Side-chain replacements in a minibinder against the redox-sensing transcriptional repressor Rex

The site on Rex poses a problem of mixed chemistry. Its largely helical surface sets nonpolar side chains among charged residues and exposed backbone groups, so a binder has to cover the former while offering partners to any polar group it shields from water. The binder examined here is a helical protein of 85 residues. All structures and outcomes are computed predictions of binding, and none has been measured.

Target sequence: MKRTLKGEIPRQAVYRLSVYMRCLMRLKANGLETVSSQALSSAAGVKPTQLRKDLTYFGQFGTRGLGYDVNQLTGMIAEVLGTNTLQPVVLIGVGNLGKALISYRGFEREGFEIVSAFDADTNVVSDCMKWTIPVRSMDELPAIVSKHHVRMAILCVPIEAAQSTVNSLIKTGITGVLNFAPMVLHVPDGVTVNNVNLAIELENLSYFIQEHAPESNEESPPEIENQTTPPV

Starting binder sequence: SDEDLRELREVQREVNDEIERTGLLSAAASYIPRMKRVVRRYFERNGIDFADAIIDSLGEGDEDEMLLQLYLIIEAILEREERRQ

Here is the predicted structure of the unmutated complex.
Amino acid sequence: MKRTLKGEIPRQAVYRLSVYMRCLMRLKANGLETVSSQALSSAAGVKPTQLRKDLTYFGQFGTRGLGYDVNQLTGMIAEVLGTNTLQPVVLIGVGNLGKALISYRGFEREGFEIVSAFDADTNVVSDCMKWTIPVRSMDELPAIVSKHHVRMAILCVPIEAAQSTVNSLIKTGITGVLNFAPMVLHVPDGVTVNNVNLAIELENLSYFIQEHAPESNEESPPEIENQTTPPV
Amino acid sequence: SDEDLRELREVQREVNDEIERTGLLSAAASYIPRMKRVVRRYFERNGIDFADAIIDSLGEGDEDEMLLQLYLIIEAILEREERRQ
Repeated sequence: MKRTLKGEIPRQAVYRLSVYMRCLMRLKANGLETVSSQALSSAAGVKPTQLRKDLTYFGQFGTRGLGYDVNQLTGMIAEVLGTNTLQPVVLIGVGNLGKALISYRGFEREGFEIVSAFDADTNVVSDCMKWTIPVRSMDELPAIVSKHHVRMAILCVPIEAAQSTVNSLIKTGITGVLNFAPMVLHVPDGVTVNNVNLAIELENLSYFIQEHAPESNEESPPEIENQTTPPV
Repeated sequence: SDEDLRELREVQREVNDEIERTGLLSAAASYIPRMKRVVRRYFERNGIDFADAIIDSLGEGDEDEMLLQLYLIIEAILEREERRQ
């Protein structure tokens, strides 16, 4: 196995590794022990050459014409992504979205545990006994981050509070933020922000359908019309 | 249209009420067919002809993940429309 170079995996390749992992986990759940590069790349929405290039970070892998061992590849990707251990996460903002995320039980299957939620509103904190995880005031954040060695936060506060809240998270040592606020956050080098912004994706879809774009950023097959007003 | 947005807000409120009452997103699974319908209508009115393919792929067979993805889509739709007006 060739030695991987530290810090040289491109950000977009890391994203694609996550996609491959989800595909492999479904194949493993279905009892498949091997997968061809064509089948995996097709499931992940990439060309086989892109898949092979991405996997070179693990050295030579797979046998030409025989494909990849599902369990071995899943384990190697999980180690690179850090999902082979349960990672502690804090969630900030216990509004409707925060409550939905707290009440969703699938994060542990993905390797993450929300160890505490936080809100600035004392009424929300006082009602915390109805949730399966603790809901605490913002002033407890540094202690919880230190206690659980938290490096990742989910941010679902209103847009007007998003920048000041992320600044507070960074001061506690948080280096990864999953941002649900519909704005660009300004963070120092060494902090990674992944934005979840479905509204922008919807606008991009609408625009490209009207313009009949040659390539779509979406993975769905387009049905191209020269008008965008469907009959209802 | 105002009726489409009203239906989106109504299903959002009912799902939020169920989450608040139970503490479990999965308790709102009975809303999935209605959530699919309102999302499909919105996509089609906005020129997205392959709405069924997108909606049917949500969660990759996991009902709880599908429910979360539908919830997030509805939140994003309503947030987009509020900013536009």

In the starting model, binder helix 1 lies against Rex N96, K99 and W131, and the beginning of helix 2 meets Rex S103 and Y104. Helix 4 runs across Rex L97, A100 and L198. Each candidate is made from the incumbent, the best design so far, and is compared with it. Replacements are always in the binder, and target residues are marked as belonging to Rex.

The first candidate carries E65T in helix 4, where the glutamate forms salt bridges with Rex R22 and R26. Predicted affinity is essentially unchanged, and the starting design remains the incumbent. T65 hydrogen-bonds to Rex Y104 and R109, while binder E60 loses its hold on Rex R26. One set of polar contacts appears to substitute for another.

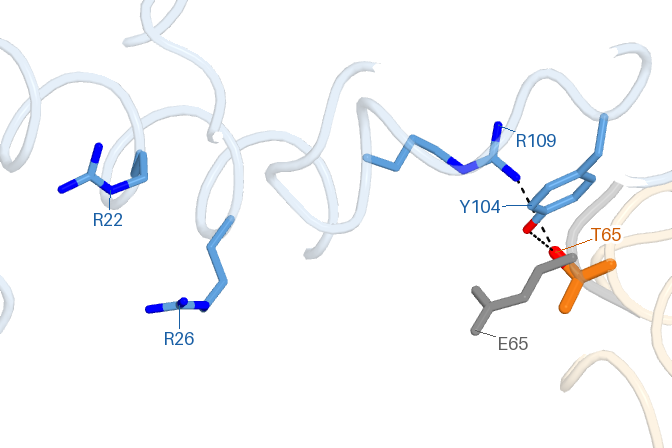
E65T near Rex R22, R26, Y104 and R109, with the old side chain in gray, the new one in orange and target residues in blue. Only one of the repeated predictions is pictured each time, with dashes for its possible hydrogen bonds; the text follows the consensus of the predictions, so the two can differ.

L25Y alters the beginning of helix 2, where the leucine rests against Rex S103 and Y104 and hydrogen-bonds through its backbone to that serine. The candidate scores far below the incumbent and is dropped. The model finds no reliable placement for this binder, so new contacts cannot be assigned. The larger aromatic ring may not fit where the two backbones approach so closely.

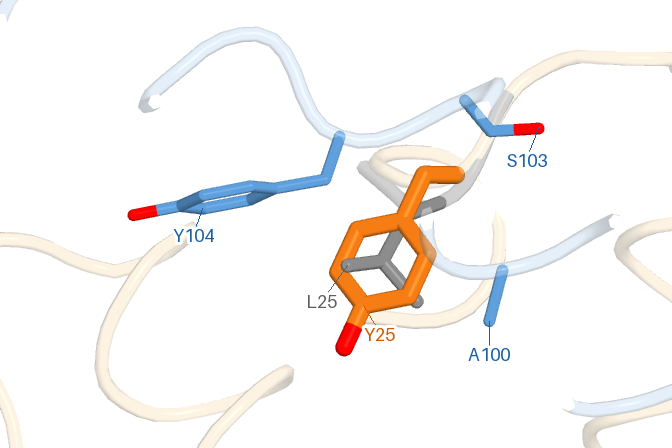
L25Y shown with Rex A100, S103 and Y104.

The next candidate combines D62A, L72K and I77V. Loop residue D62 forms a salt bridge with Rex R109, while in helix 4, L72 grazes Rex L97, F180 and L198, and I77 grazes Rex L202. Predicted affinity falls, and none is kept. A62 loses the salt bridge, although binder D64 takes it up, K72 lies against Rex F180, and V77 stays marginal. A charge in the nonpolar surroundings of position 72 is a plausible cost, but its effect is not isolated.

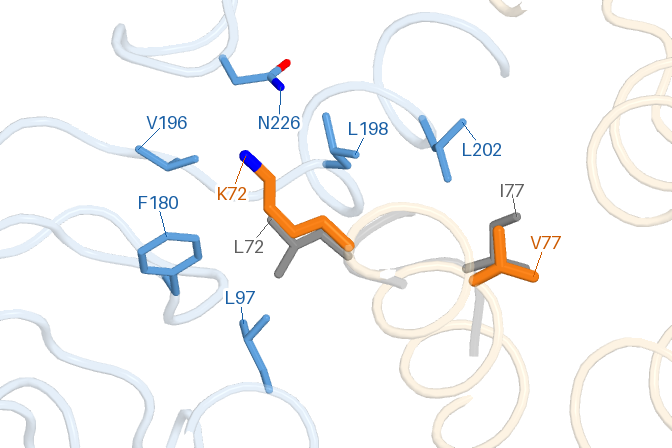
L72K and I77V with Rex L97, F180, V196, L198 and L202.

I19S replaces a helix 1 isoleucine that nestles against Rex K99, A100 and W131. The result is a predicted loss, and the isoleucine stays. The serine makes only glancing contact with Rex S103, the binder moves, and binder L25 gives up a hydrogen bond to that residue. A small polar side chain probably cannot supply the nonpolar bulk that seats this helix.

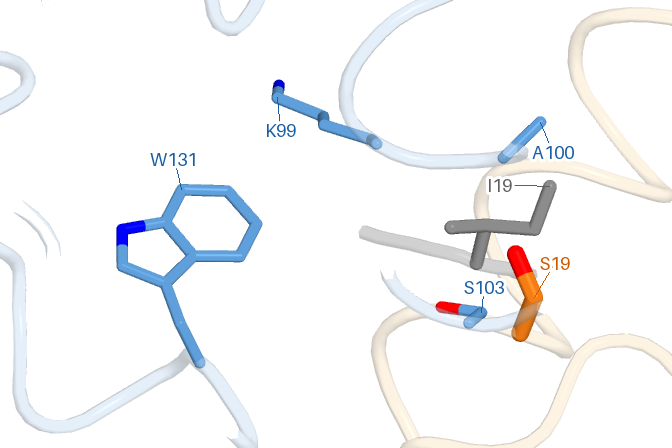
I19S beside Rex K99, A100, S103 and W131.

D49R reverses the charge of a loop residue that has no persistent contact with the target. This candidate comes out ahead in the prediction and becomes the incumbent. R49 only brushes Rex S206, the binder settles in a different position, and binder F50 loses contact with Rex L205. These contacts do not explain the gain, though longer-range electrostatics could contribute.

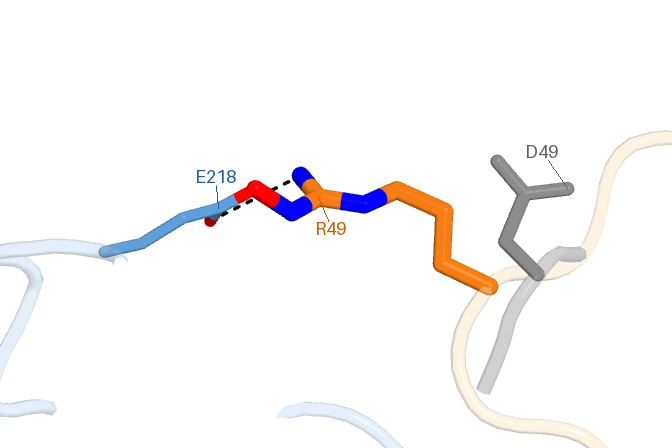
D49R with Rex E218, the old binder superimposed on the new pose.

In helix 4, A76Q lengthens an alanine that touches Rex L198. Predicted affinity rises, and the replacement is carried forward. The glutamine lies along Rex N197 and L198 and hydrogen-bonds to the backbone of Rex V196, L198 and A199. Its amide can both donate and accept hydrogen bonds, and it probably helps by satisfying main-chain groups to which alanine offers no partner.

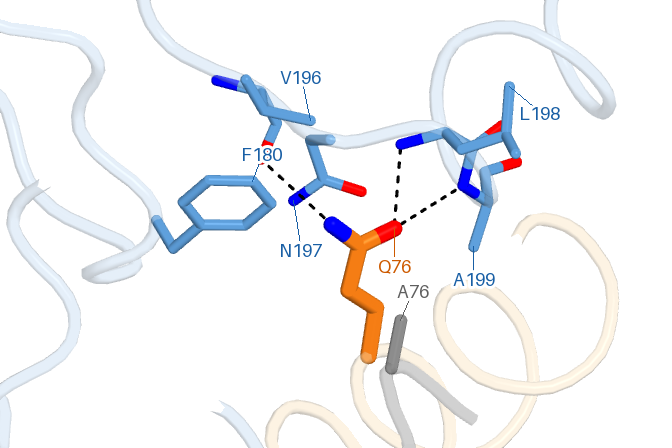
A76Q among Rex F180, V196, N197, L198 and A199.

E75H changes the neighboring glutamate, which is in marginal contact with Rex L97. The candidate scores above the incumbent and takes its place, now holding D49R, A76Q and E75H. The histidine sits more fully against Rex L97. A largely neutral ring is likely a better neighbor for leucine than a carboxylate, which is costly to remove from water.

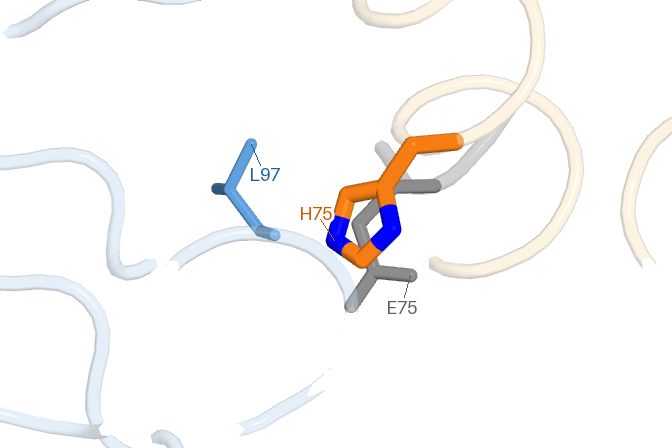
E75H next to Rex L97.

L24D places an acid at a loop position where leucine skims Rex S103 and R105. The prediction is about level, and the incumbent stands. D24 lies against Rex R105 and forms a salt bridge with it. The ion pair may do little more than repay the hydration that both charges give up.

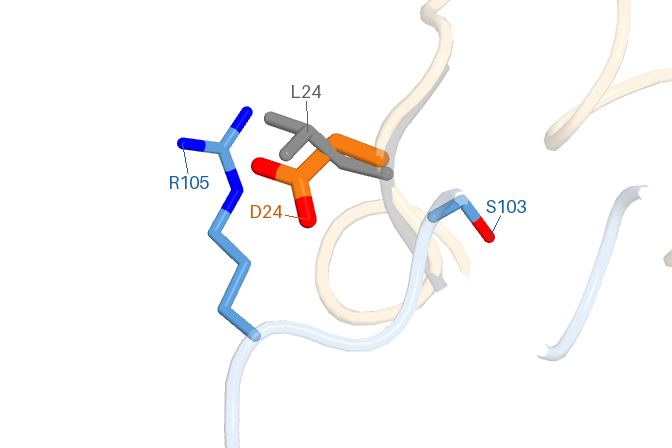
L24D with Rex S103 and R105.

D62E adds a methylene group to the loop aspartate that pairs with Rex R109. Predicted affinity holds steady, and the replacement is not adopted. E62 has no lasting partner on the target, but binder D64 now pairs with Rex R109 and binder E60 with Rex R22. Neighboring acids seem able to stand in for one another here.

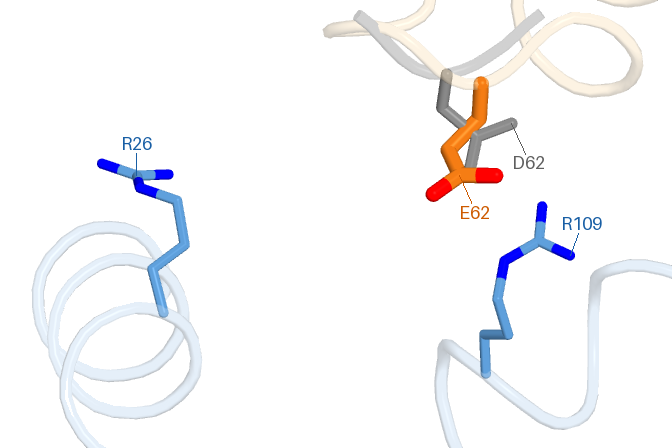
D62E near Rex R26 and R109.

Another candidate joins L25N, N46A and R83Y. L25 holds Rex S103 and Y104 as before, N46 in helix 2 has no regular target partner, and R83 in helix 4 rests on Rex P182. It comes out behind in the prediction and is set aside. N25 loses both the packing and the backbone hydrogen bonds, A46 stays unengaged, and Y83 meets Rex I159 as the binder repositions. The lost leucine is the likeliest cause, in keeping with L25Y, although the other replacements may contribute.

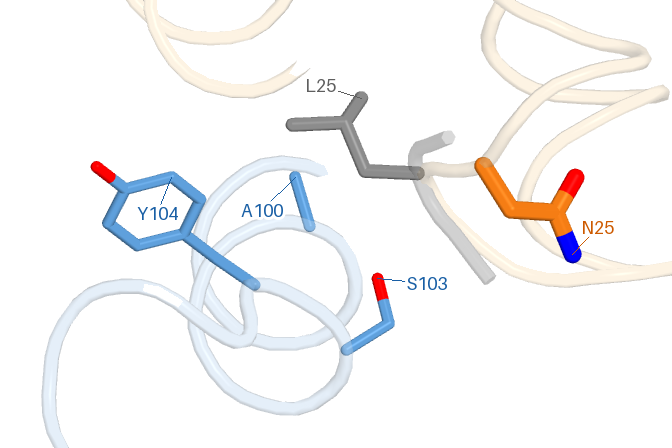
L25N beside Rex A100, S103 and Y104.

E79D shortens a helix 4 glutamate that leans on Rex P182. There is no clear predicted gain or loss, so E79 is retained. The aspartate only just reaches the proline, which suggests that this contact contributes little.

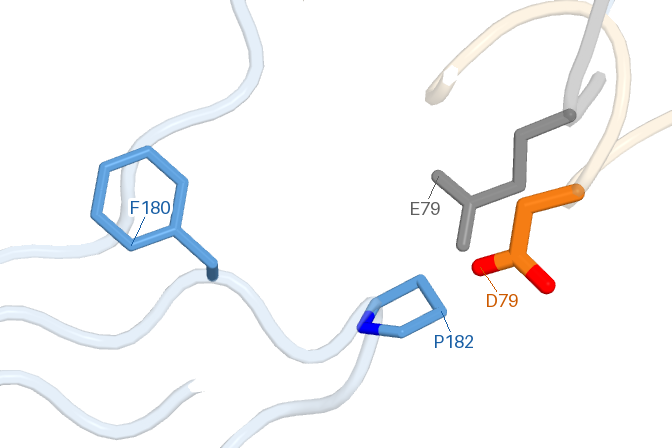
E79D with Rex F180 and P182.

N16S, N46Y and D64M are tested together. N16 in helix 1 contacts Rex N96, N46 has no consistent partner, and D64 in helix 4 lightly touches Rex Y104. The candidate scores below the incumbent and is discarded. S16 largely withdraws from Rex N96, Y46 finds no stable contact, and M64 settles against Rex Y104, while binder Y71 loses contact with Rex L97. Looser packing around Rex N96 and L97 may outweigh the methionine contact, but no single replacement can be blamed.

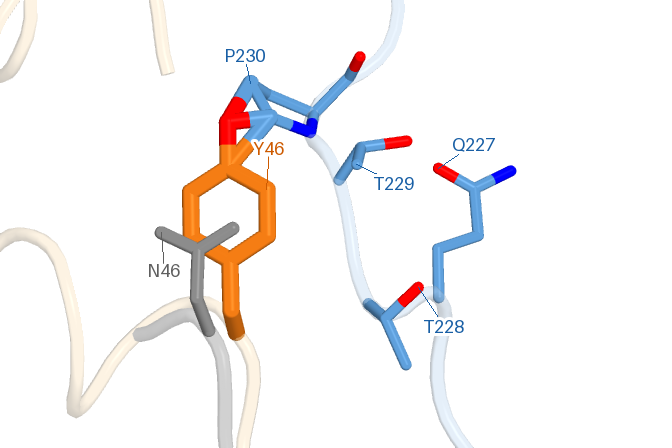
N46Y with Rex Q227, T228, T229 and P230, the old binder overlaid on the new pose.

The following candidate carries E20Q, R49Q and H75W. E20 in helix 1 forms salt bridges with Rex K99 and K130, and H75 covers Rex L97. In the current incumbent, R49 touches Rex Q210 and hydrogen-bonds through its backbone to Rex S206. Predicted affinity falls, leaving the incumbent in place. In the altered pose, Q20 has only a hydrogen bond to Rex K99, Q49 just reaches Rex I209, and W75 spans Rex L97 and F180. The lost ion pairs and loop contacts could account for the result, as could the bulk of the tryptophan.

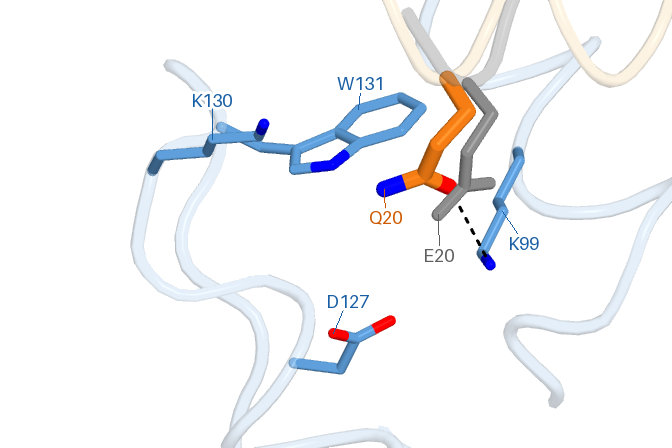
E20Q among Rex K99, D127, K130 and W131.

L72F enlarges a helix 4 leucine that now sits against Rex F180. The outcome is a predicted loss, and the phenylalanine is not kept. F72 reaches Rex L97, F180 and V196, but binder E20, I48 and R49 lose contacts with Rex K130, E203 and Q210, respectively. The rigid ring may gain local contact at the expense of the fit elsewhere.

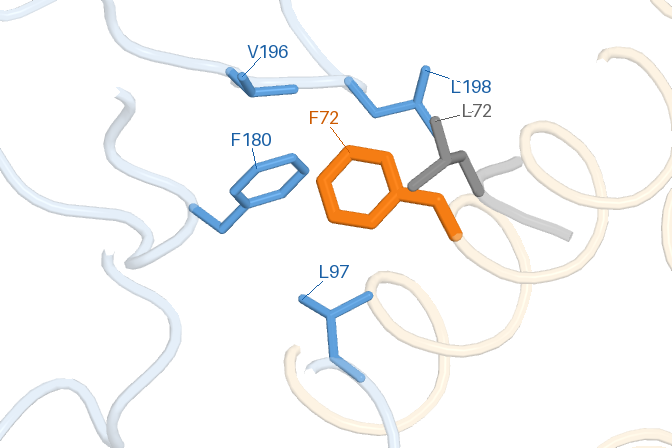
L72F with Rex L97, F180, V196 and L198.

Y71T replaces the helix 4 tyrosine that lies across Rex L97 and A100 and hydrogen-bonds to the backbone of Rex N96. It comes out behind in the prediction, so the tyrosine remains. T71 keeps only a faint contact with Rex A100. Threonine also has a hydroxyl, but it is probably too short to reach the same backbone or cover the same surface.

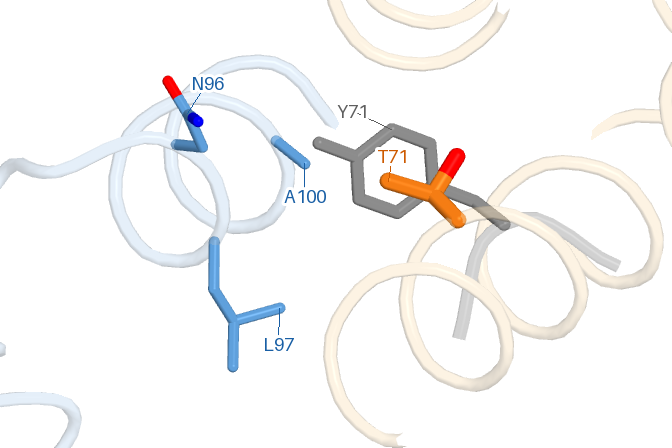
Y71T beside Rex N96, L97 and A100.

G23K, E65L and L72I make up the next candidate. Loop residue G23 is at the edge of contact with Rex S103, R105 and W131. E65 pairs with Rex R22 but lies near the like charge of Rex E110, and L72 touches Rex F180. Predicted affinity rises, and all three enter the incumbent. K23 lies against Rex W131, L65 grazes Rex Y104, and I72 contacts Rex L198 as well as F180. A lysine chain covering the tryptophan, relief of charge repulsion and a better aliphatic fit are all plausible contributions that this candidate cannot separate.

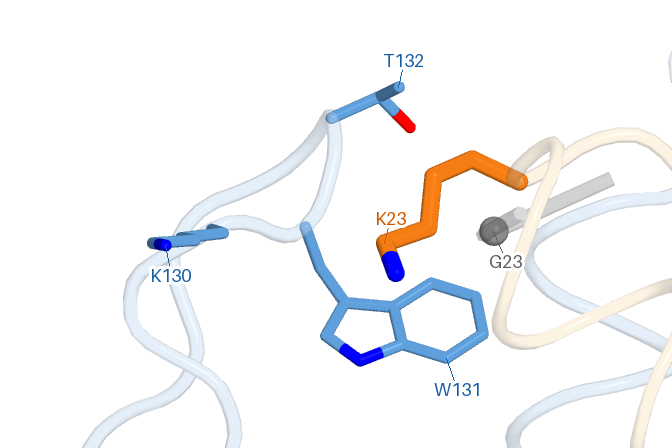
G23K near Rex K130, W131 and T132.

I54V trims a helix 3 isoleucine that contacts Rex L202, L205, S206 and I209. The candidate scores about level with the incumbent, which is retained. V54 keeps only Rex I209, while binder F50 moves from that residue to Rex L202 and S206. The phenylalanine appears to compensate for the smaller side chain.

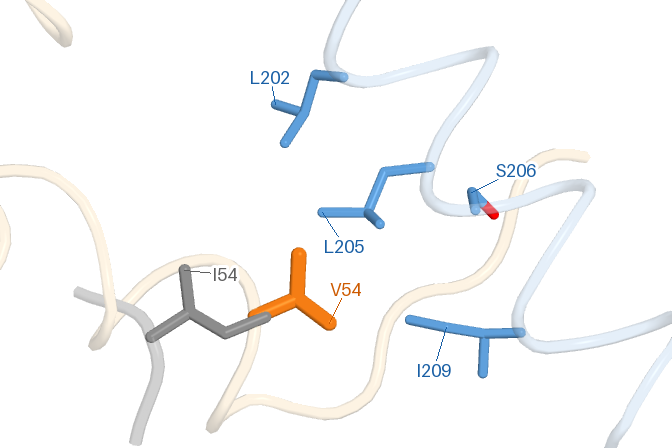
I54V with Rex L202, L205, S206 and I209.

The best design overall carries G23K, D49R, E65L, L72I, E75H and A76Q. Its predicted affinity is far above that of the starting design, and its interface is modelled with confidence.

Final binder sequence: SDEDLRELREVQREVNDEIERTKLLSAAASYIPRMKRVVRRYFERNGIRFADAIIDSLGEGDEDLMLLQLYIIIHQILEREERRQ

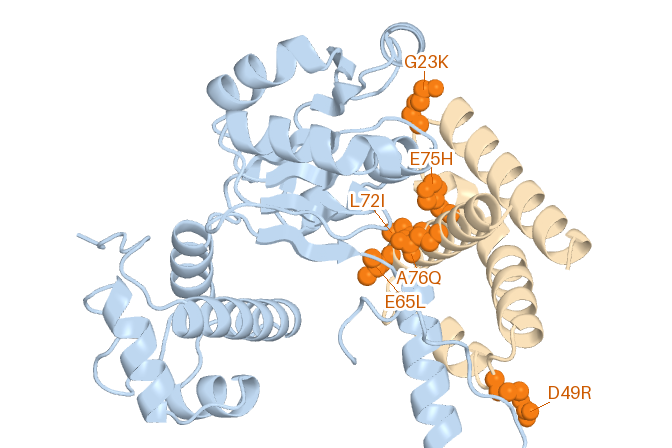
The whole final complex, with Rex in pale blue, the binder in pale orange and the side chains that differ from the start as orange spheres.

The predictions favor a binder that covers the surface from Rex N96 to Y104 with well-fitted, largely nonpolar side chains. These are isoleucine at binder position 19, leucine at 25, where the backbone also bonds to Rex S103, and tyrosine at 71, which combines packing with a hydrogen bond. Further along helix 4, they favor histidine over glutamate at 75, against Rex L97, and a glutamine at 76 that reaches the target backbone. Position 72 appears best served by a medium-sized aliphatic residue facing Rex F180 and L198. Arginine is preferred to aspartate at 49 for reasons that remain unclear, and K23, L65 and I72 are supported only as a group. Binder F43, I48, F50, I54 and I73 cover the helix from Rex L198 to Q210, although only position 54 is tested.

The predictions disfavor small polar residues at 19 and 71, tyrosine at 25 and phenylalanine at 72. Combined replacements give weaker grounds for avoiding asparagine at 25, lysine at 72 and removal of the charge at 20. Adding or rearranging salt bridges through positions 24, 62 and 65 makes little difference alone, so the modelled site appears to reward fitted packing and hydrogen bonds to its backbone more than extra ion pairs at its rim.